# Nanobody mutations against a winged helix-turn-helix regulator

The target is a winged helix-turn-helix transcriptional regulator from Bacillaceae.

Target sequence: MAHPYENMNKYWTDIYYHLHYEHKEKLTHQTIRILQHIEKTSQTGINELAEKMDVSQNTASEHVKRLMTKKYVRKQRDVVDERKVILTLTELGQEVLYRNTSLDEEKLQAIMEKLEERDQKKILEGLQLLSEAVQHVRPN

Starting nanobody, numbered sequentially: EVKLVESGGGLVQPGGSLRLSCAASGSIYSFYEMGWYRQTPGKQRDLVADILIDGTAYYGDSVKGRFTISRDNTKNTVYLQMNSLKPEDTAVYYCYGDDPLFRQYWGQGTQVTVSS

The predicted pose of the binder on its target:
């Protein structure tokens, strides 16, 4: 039996695979997930990160150390409890995360401009509908 | 259905060597990264090693210099050469793979026991 949502996943993966930014640095997906979590969570510590990733604290700490060496992440002390360390993204970390998780708008524009205007509108409206519909779902 | 199947575990004496293999099937994409975690009862998983599609490798601190990860992209297979094994390397070793869409897949695990 055909599964239309499997086709949607295929379309999504084709789009991302062909239109993502060219990546100069090679990051593991695990470290990209760490950067995403730090960006979206205001009080990220090592213990919380280990729980989110379902790994030991040693493994979480090893990932953070690599990201700090690359200058993508820095440690700060919590203003309320100075014994507590909070992780934040640097500007370089924010840029690297964006490039590893986003479509390249120049490539996207070049493809979209080759389509008829009615088809461009269909694509935009379809993506907008889905984007708005998912706003009720908590991110993982 | 994507499946990861580990092999090569077993019992070995301290100072010995083992080579783990993990073959992936059922994926329409090459894995962006593949790797190994290990886990002992009652503890959370520790990263052993991972390797990107271009061959760039990362190691957990406790195994660096003793273990070597490699992959054969044409066979969708990752290998872990484990040298100078110690009793603290005793664990279940899990293969994992991560595709271009950030979907993770895990094998069922293979036991490695380092004991006199």
């Amino acid at each position: 039996m055909a599964h239309p949502y499997e086709n949607m996943n295929k379309y999504w993966t084709d789009i991302y695979y062909h239109l993502h930014y060219e990546h100069k640095e090679k990051l593991t997906h695990q470290t990209i997930r760490i950067l995403q979590h730090i960006e979206k969570t205001s009080q990220t510590g090592i213990n919380e990160l280990a729980e989110k990733m379902d790994v030991s604290q040693n493994t979480a700490s090893e990932h953070v150390k690599r990201l700090m060496t690359k200058k993508y992440v820095r440690k700060q002390r919590d203003v309320v409890d100075e014994r507590k360390v909070i992780l934040t993204l640097t500007e370089l970390g924010q840029e690297v995360l964006y490039r590893n998780t986003s479509l390249d708008e120049e490539k996207l524009q070049a493809i979209m401009e080759k389509l008829e205007e009615r088809d461009q509108k269909k694509i935009l409206e379809g993506l907008q509908l889905l984007s708005e519909a998912v706003q009720h779902v908590r991110p993982n | 259905e994507v499946k990861l199947v580990e092999s090569g575990g077993g019992l070995v004496q301290p100072g010995g060597s083992l080579r783990l293999s993990c073959a992936a099937s059922g994926s329409i994409y090459s894995f962006y990264e593949m790797g190994w975690y290990r886990q002992t009862p009652g503890k959370q998983r520790d990263l052993v090693a991972d390797i990107l599609i271009d061959g760039t490798a990362y190691y957990g601190d406790s195994v660096k210099g003793r273990f070597t990860i490699s992959r054969d992209n044409t066979k969708n297979t990752v290998y872990l050469q484990m040298n100078s094994l110690k009793p603290e390397d005793t664990a279940v070793y899990y293969c994992y793979g991560d595709d271009p869409l950030f979907r993770q897949y895990w094998g069922q695990g293979t036991q490695v026991t380092v004991s006199s």

All structures and outcomes here are computed rather than measured, and real binding may differ.

## Mutant 1

Binder Tyr29, in CDR1, only grazes target Thr13. What does Tyr29Phe do?

Prediction: Computed binding goes up, making this the current lead. Phe29 rests against target Tyr17, suggesting a useful pairing of aromatic rings.

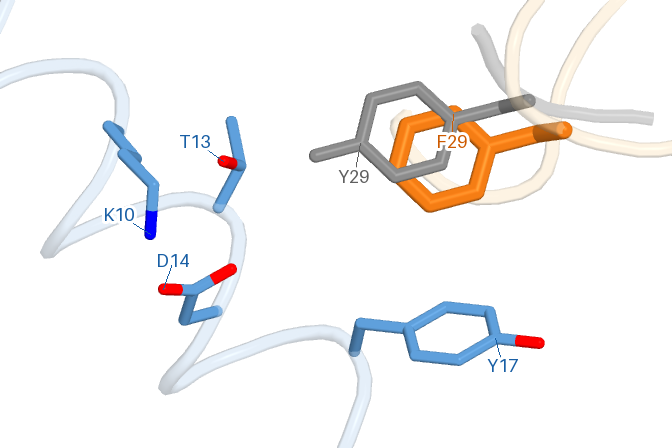
Tyr29Phe (old side chain gray, new orange), with target Thr13, Asp14 and Tyr17 in blue. These views use one predicted model apiece and draw its polar contacts as dashes; the description keeps to bonds found in a majority of the models.

## Mutant 2

Binder Leu101, in CDR3, lies against target Thr13 and Tyr16. How does Leu101Ile fare?

Prediction: It is a far poorer predicted binder than the current lead. No reliable complex emerges, so contacts cannot explain the cost of this small change in branching.

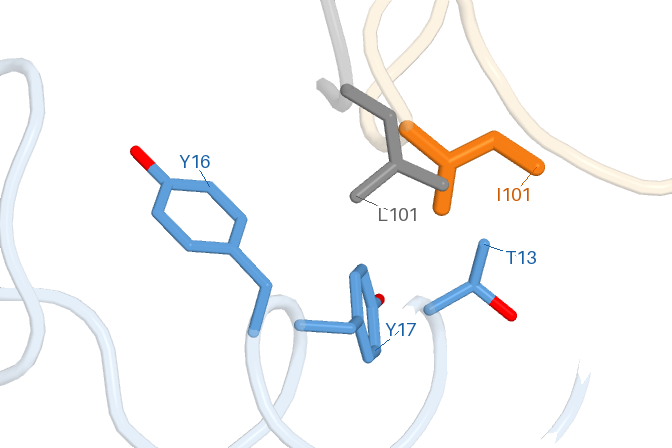
Leu101Ile overlaid on the earlier pose, with target Thr13, Tyr16 and Tyr17.

## Mutant 3

Binder Asp54, in CDR2, forms a salt bridge with target Lys26. In CDR3, Pro100 brushes target Tyr16 and His29, while Leu101 meets target Thr13 and Tyr16. What follows from combining Asp54Glu, Pro100Tyr and Leu101Ile?

Prediction: The calculation strongly disfavors the combination. Its placement is uncertain, and the loss cannot be apportioned, although Leu101Ile alone is already costly in this lead.

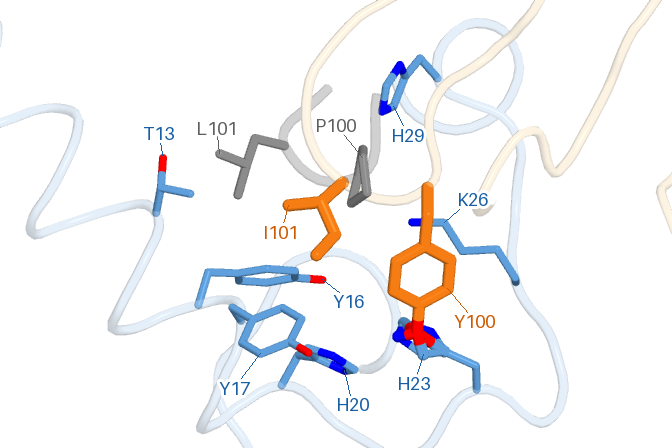
Pro100Tyr and Leu101Ile, with target Thr13, Tyr16, Tyr17 and His29.

## Mutant 4

Binder Glu33, in CDR1, touches target Thr28 and His29 and hydrogen-bonds to the latter's backbone. What happens with the shorter acid of Glu33Asp?

Prediction: Computed binding drops sharply. Asp33 keeps the hydrogen bond but stops packing against target His29. Elsewhere, some contacts form while bonds to target Lys26 break, so the shorter reach may shift the binder.

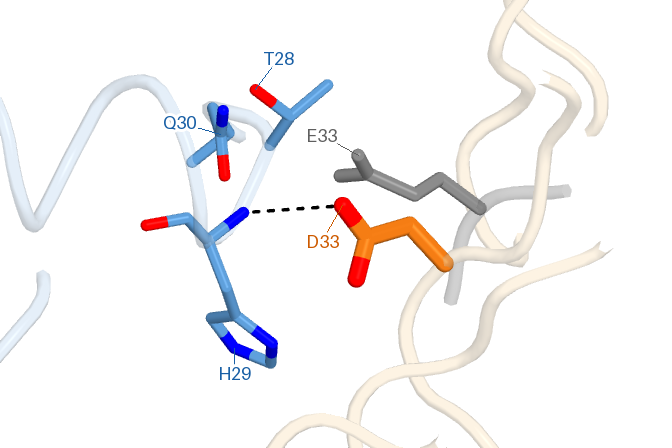
Glu33Asp, with target Thr28, His29 and Gln30.

## Mutant 5

With binder Glu33 still against target Thr28 and His29, how does Glu33Pro compare?

Prediction: This mutant is predicted to bind much more weakly and has no dependable bound structure. Proline cannot supply the side-chain hydrogen bond and may distort the backbone.

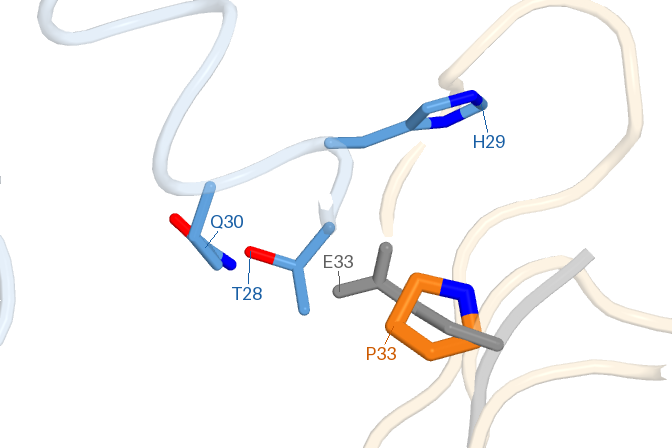
Glu33Pro overlaid on the earlier pose, with target Thr28, His29 and Gln30.

## Mutant 6

Binder Phe29 touches target Tyr17, Pro100 skims target Tyr16 and His29, and Leu101 meets target Thr13 and Tyr16. What do Phe29Tyr, Pro100Tyr and Leu101Ile do together?

Prediction: They give a better predicted binder, and all three carry forward. The restored Tyr29 lies along target Thr13, Asp14 and Tyr17, hydrogen-bonding to Asp14. Binder Tyr100 also reaches target Tyr17, and Ile101 sits against target Trp12, Thr13 and Tyr16.

The three may fit this aromatic-rich helix cooperatively. Mutant 3 shares both CDR3 mutations, so their value appears to depend on binder position 29, 54 or both.

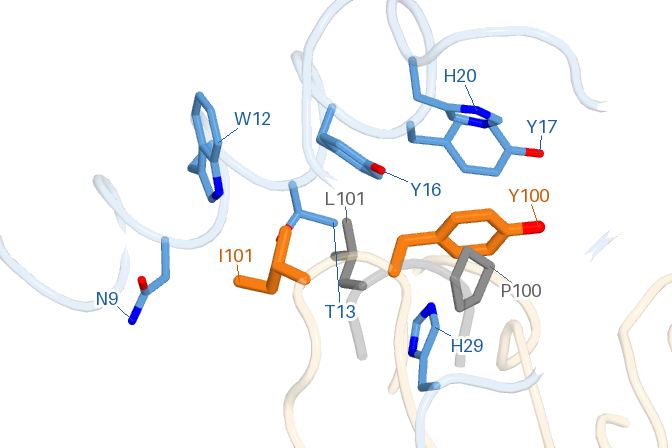
Leu101Ile and Pro100Tyr, with target Trp12, Thr13, Tyr16 and Tyr17.

## Mutant 7

Binder Tyr29 now spans target Thr13, Asp14 and Tyr17. What is the effect of Tyr29Leu?

Prediction: Computed binding falls far below that of the current lead. Leu29 retains only target Thr13, probably because it has neither a ring for Tyr17 nor a hydroxyl for Asp14.

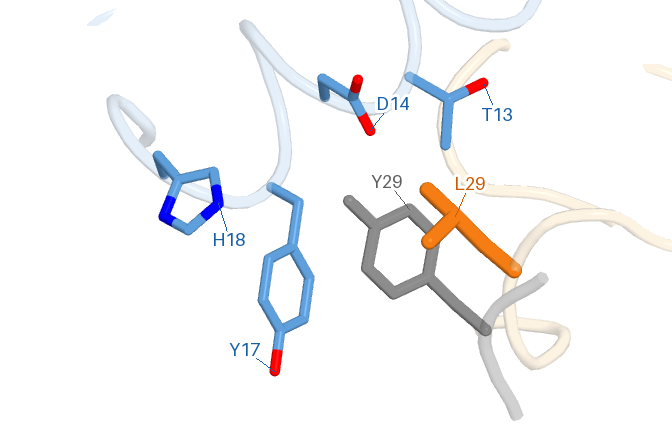
Tyr29Leu, with target Thr13, Asp14 and Tyr17.

## Mutant 8

In the current lead, Glu33 touches target Thr28 and hydrogen-bonds to the backbone of target His29. How does Glu33Asp fare here?

Prediction: The calculation favors it, and it becomes the current lead. Asp33 keeps both contacts, while binder Asp54 and Tyr58 regain bonds to target Lys26 and binder Tyr32 meets target His23. Unlike in mutant 4, there is no packing against His29 left to lose, which may explain the reversal.

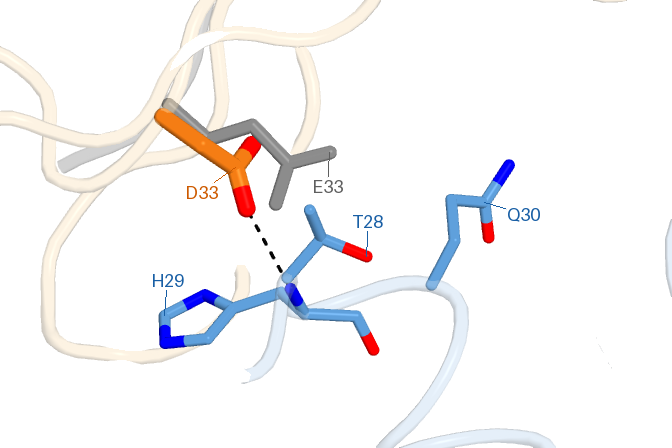
Glu33Asp, with target Thr28, His29 and Gln30.

## Mutant 9

Binder Phe102, in CDR3, nestles against target His29 and Ile32, and its backbone hydrogen-bonds to target Arg33. What does Phe102Asp do?

Prediction: The result is a much poorer predicted binder. Asp102 still touches target His29 and forms a salt bridge with Arg33, but loses Ile32. Binder Asp98 also loses its hydrogen bond to target His29. A charge pair apparently cannot replace hydrophobic packing here.

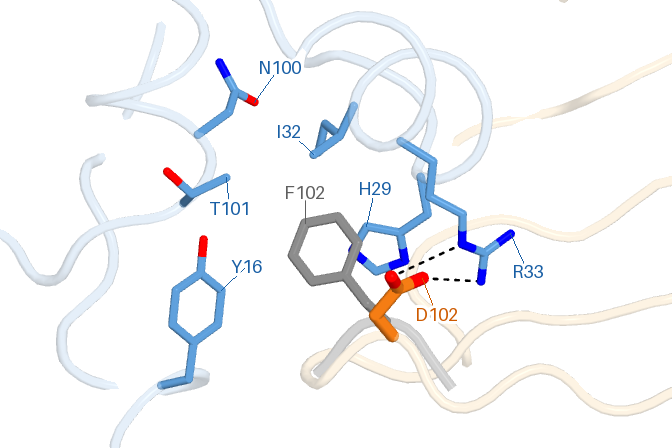
Phe102Asp, with target His29, Ile32 and Arg33.

## Mutant 10

What if that same ring, against target His29 and Ile32, is replaced through Phe102Thr?

Prediction: Computed binding goes down steeply, leaving no trustworthy arrangement to inspect. Threonine is plausibly too small and polar to fill the ring's place.

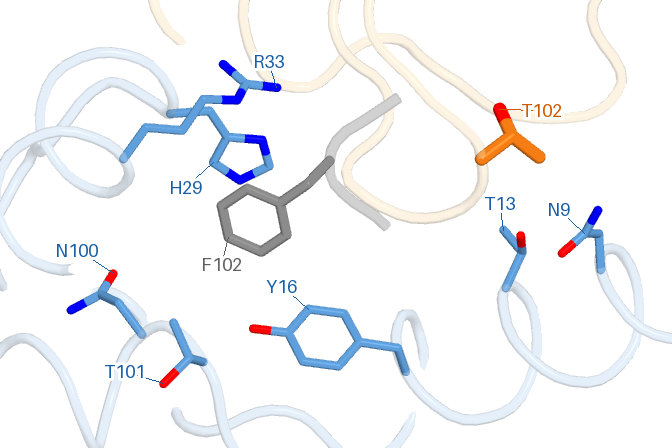
Phe102Thr overlaid on the earlier pose, with target Tyr16, His29 and Arg33.

## Mutant 11

Binder Tyr29 contacts target Thr13, Asp14 and Tyr17. In CDR3, Arg103 grazes target Asn9, Thr13 and Arg33, and Gln104 brushes target Gln30 and Arg33. How do Tyr29Leu, Arg103Asn and Gln104Tyr fare together?

Prediction: They are heavily disfavored by the calculation, with no clear docking position. Tyr29Leu may suffice to explain this, given mutant 7, so the other mutations cannot be judged.

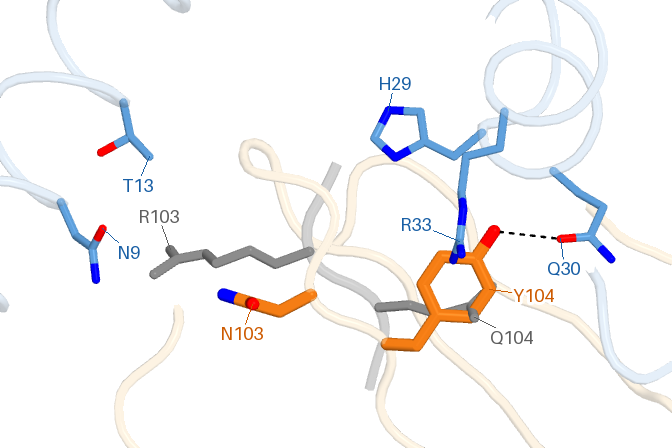
Gln104Tyr and Arg103Asn, with target Asn9, Thr13, Gln30 and Arg33.

## Mutant 12

Binder Gln104 makes only glancing contact with target Gln30 and Arg33. What comes of Gln104Glu?

Prediction: Computed binding is essentially unchanged, and the current lead stays. Glu104 leans on target Arg33 and forms a salt bridge, whose benefit may be offset by the cost of shedding water.

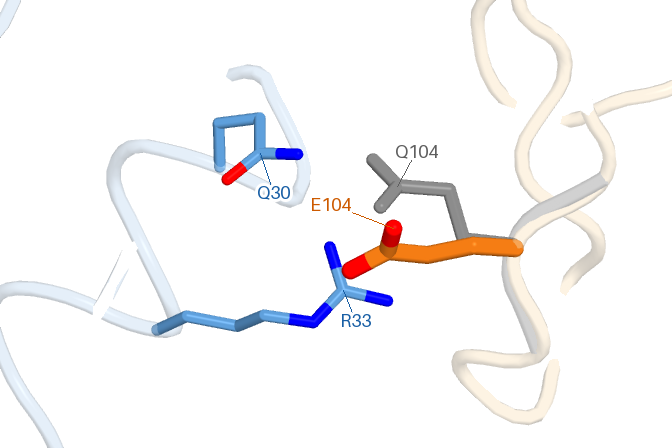
Gln104Glu, with target Gln30 and Arg33.

## Mutant 13

Binder Tyr32, in CDR1, touches target His23, Thr28 and His29, hydrogen-bonding to His23 and the Leu27 backbone. Binder Tyr29 covers target Thr13, Asp14 and Tyr17, and binder Phe102 meets target His29 and Ile32. What follows from Tyr29Arg, Tyr32Leu and Phe102Leu?

Prediction: The mutant is predicted to bind far more weakly and cannot be placed reliably. Removing three rings probably strips away much of the packing, but their individual shares are unknown.

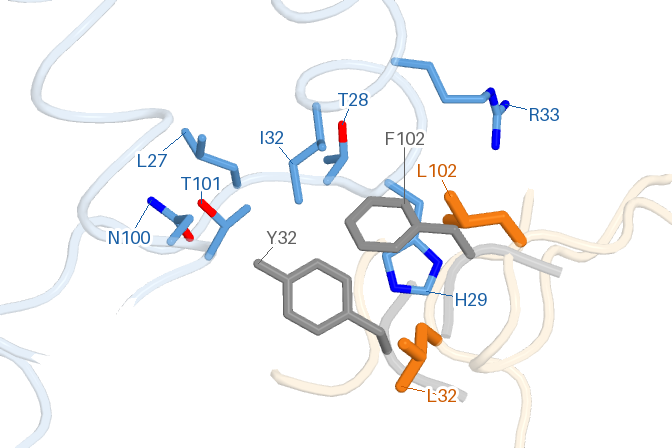
Phe102Leu and Tyr32Leu, with target Leu27, Thr28, His29 and Ile32.

## Mutant 14

Binder Tyr29 offers its ring to target Thr13 and Tyr17 and a hydrogen bond to Asp14. How does Tyr29Ser compare?

Prediction: It is a far poorer predicted binder. Ser29 makes no lasting target contact, suggesting that a hydroxyl needs the ring's reach to be useful here.

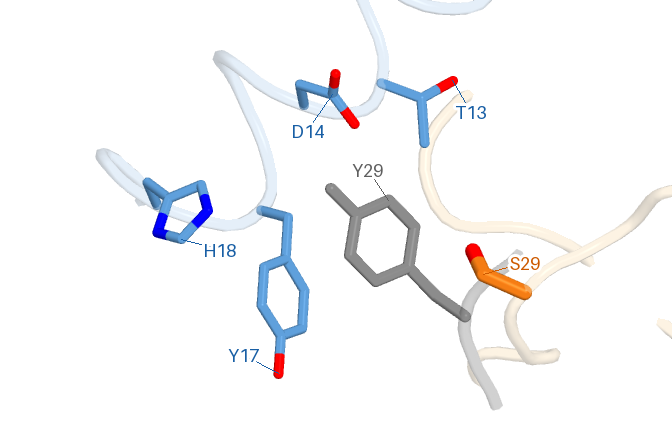
Tyr29Ser, with target Thr13, Asp14 and Tyr17.

## Mutant 15

Binder Leu52, in CDR2, sits against the target loop at Lys26, Leu27 and Thr28. What does Leu52Tyr do?

Prediction: The calculation strongly disfavors it and settles on no convincing complex. The larger ring may crowd this loop.

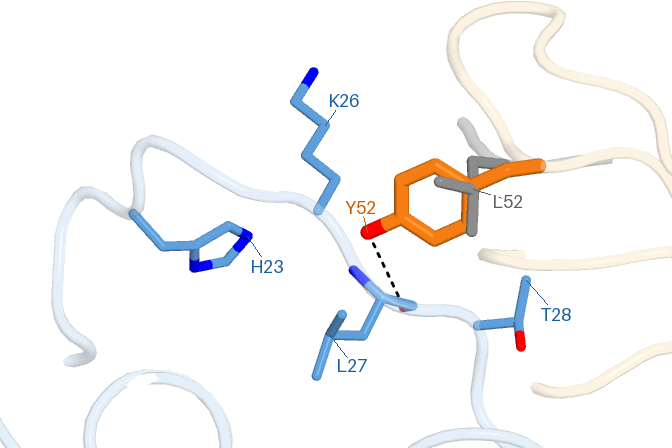
Leu52Tyr, with target His23, Lys26, Leu27 and Thr28.

## Mutant 16

Binder Tyr100 rests against target Tyr17 and His20. What is the effect of Tyr100Gly?

Prediction: Computed binding falls sharply. Gly100 gains a backbone hydrogen bond to target His29, but the ring's contacts vanish, and binder Asp99 and Phe102 lose contacts with that histidine. Lost packing and a looser loop are plausible causes.

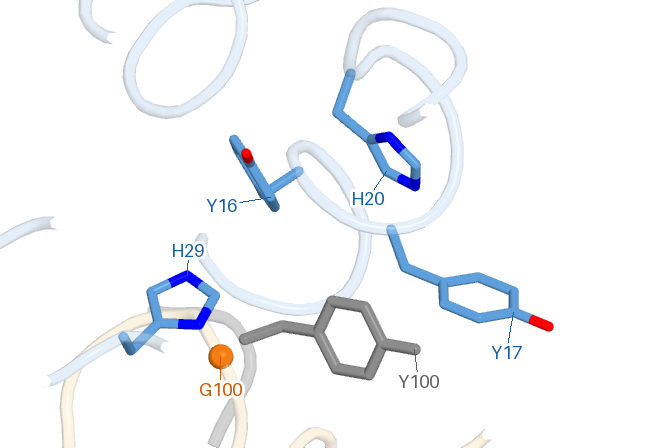
Tyr100Gly, with target Tyr17, His20 and His29.

## The final design

Mutant 8 is the overall best and a far better predicted binder than the start. It carries Glu33Asp, Pro100Tyr and Leu101Ile, with tyrosine restored at position 29.

Final sequence: EVKLVESGGGLVQPGGSLRLSCAASGSIYSFYDMGWYRQTPGKQRDLVADILIDGTAYYGDSVKGRFTISRDNTKNTVYLQMNSLKPEDTAVYYCYGDDYIFRQYWGQGTQVTVSS

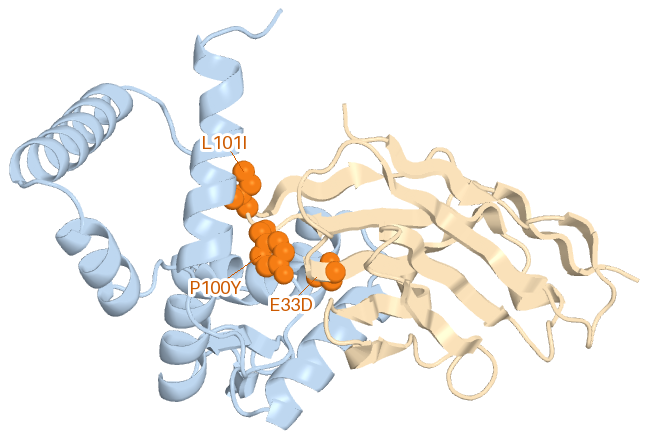
The final complex, with the target pale blue, the binder pale orange and side chains that differ from the start as orange spheres.

## What this target wants from a binder

The predictions favor aromatic and hydrophobic side chains along the target helix from Trp12 to Tyr17, supplied jointly by binder Tyr29, Tyr100 and Ile101. They also favor the ring of binder Phe102 against target His29 and Ile32.

Around target Lys26 to His29, they favor a compact hydrophobic residue at binder position 52 and an acid at 33, whose preferred length depends on the surrounding design. Binder Tyr32, Asp54 (paired with target Lys26), Asp98 (paired with target Arg33) and framework residues near target Val55 to Glu62 also support the modelled interface, though none is tested alone.

The calculations argue against leucine or serine at binder position 29, proline at 33, tyrosine at 52, glycine at 100 and small polar residues at 102. Extra salt bridges to target Arg33 bring no predicted gain. Binder Asp33 and Ile101 belong with their companions in the final design, since each is strongly disfavored when added alone to the Phe29 lead.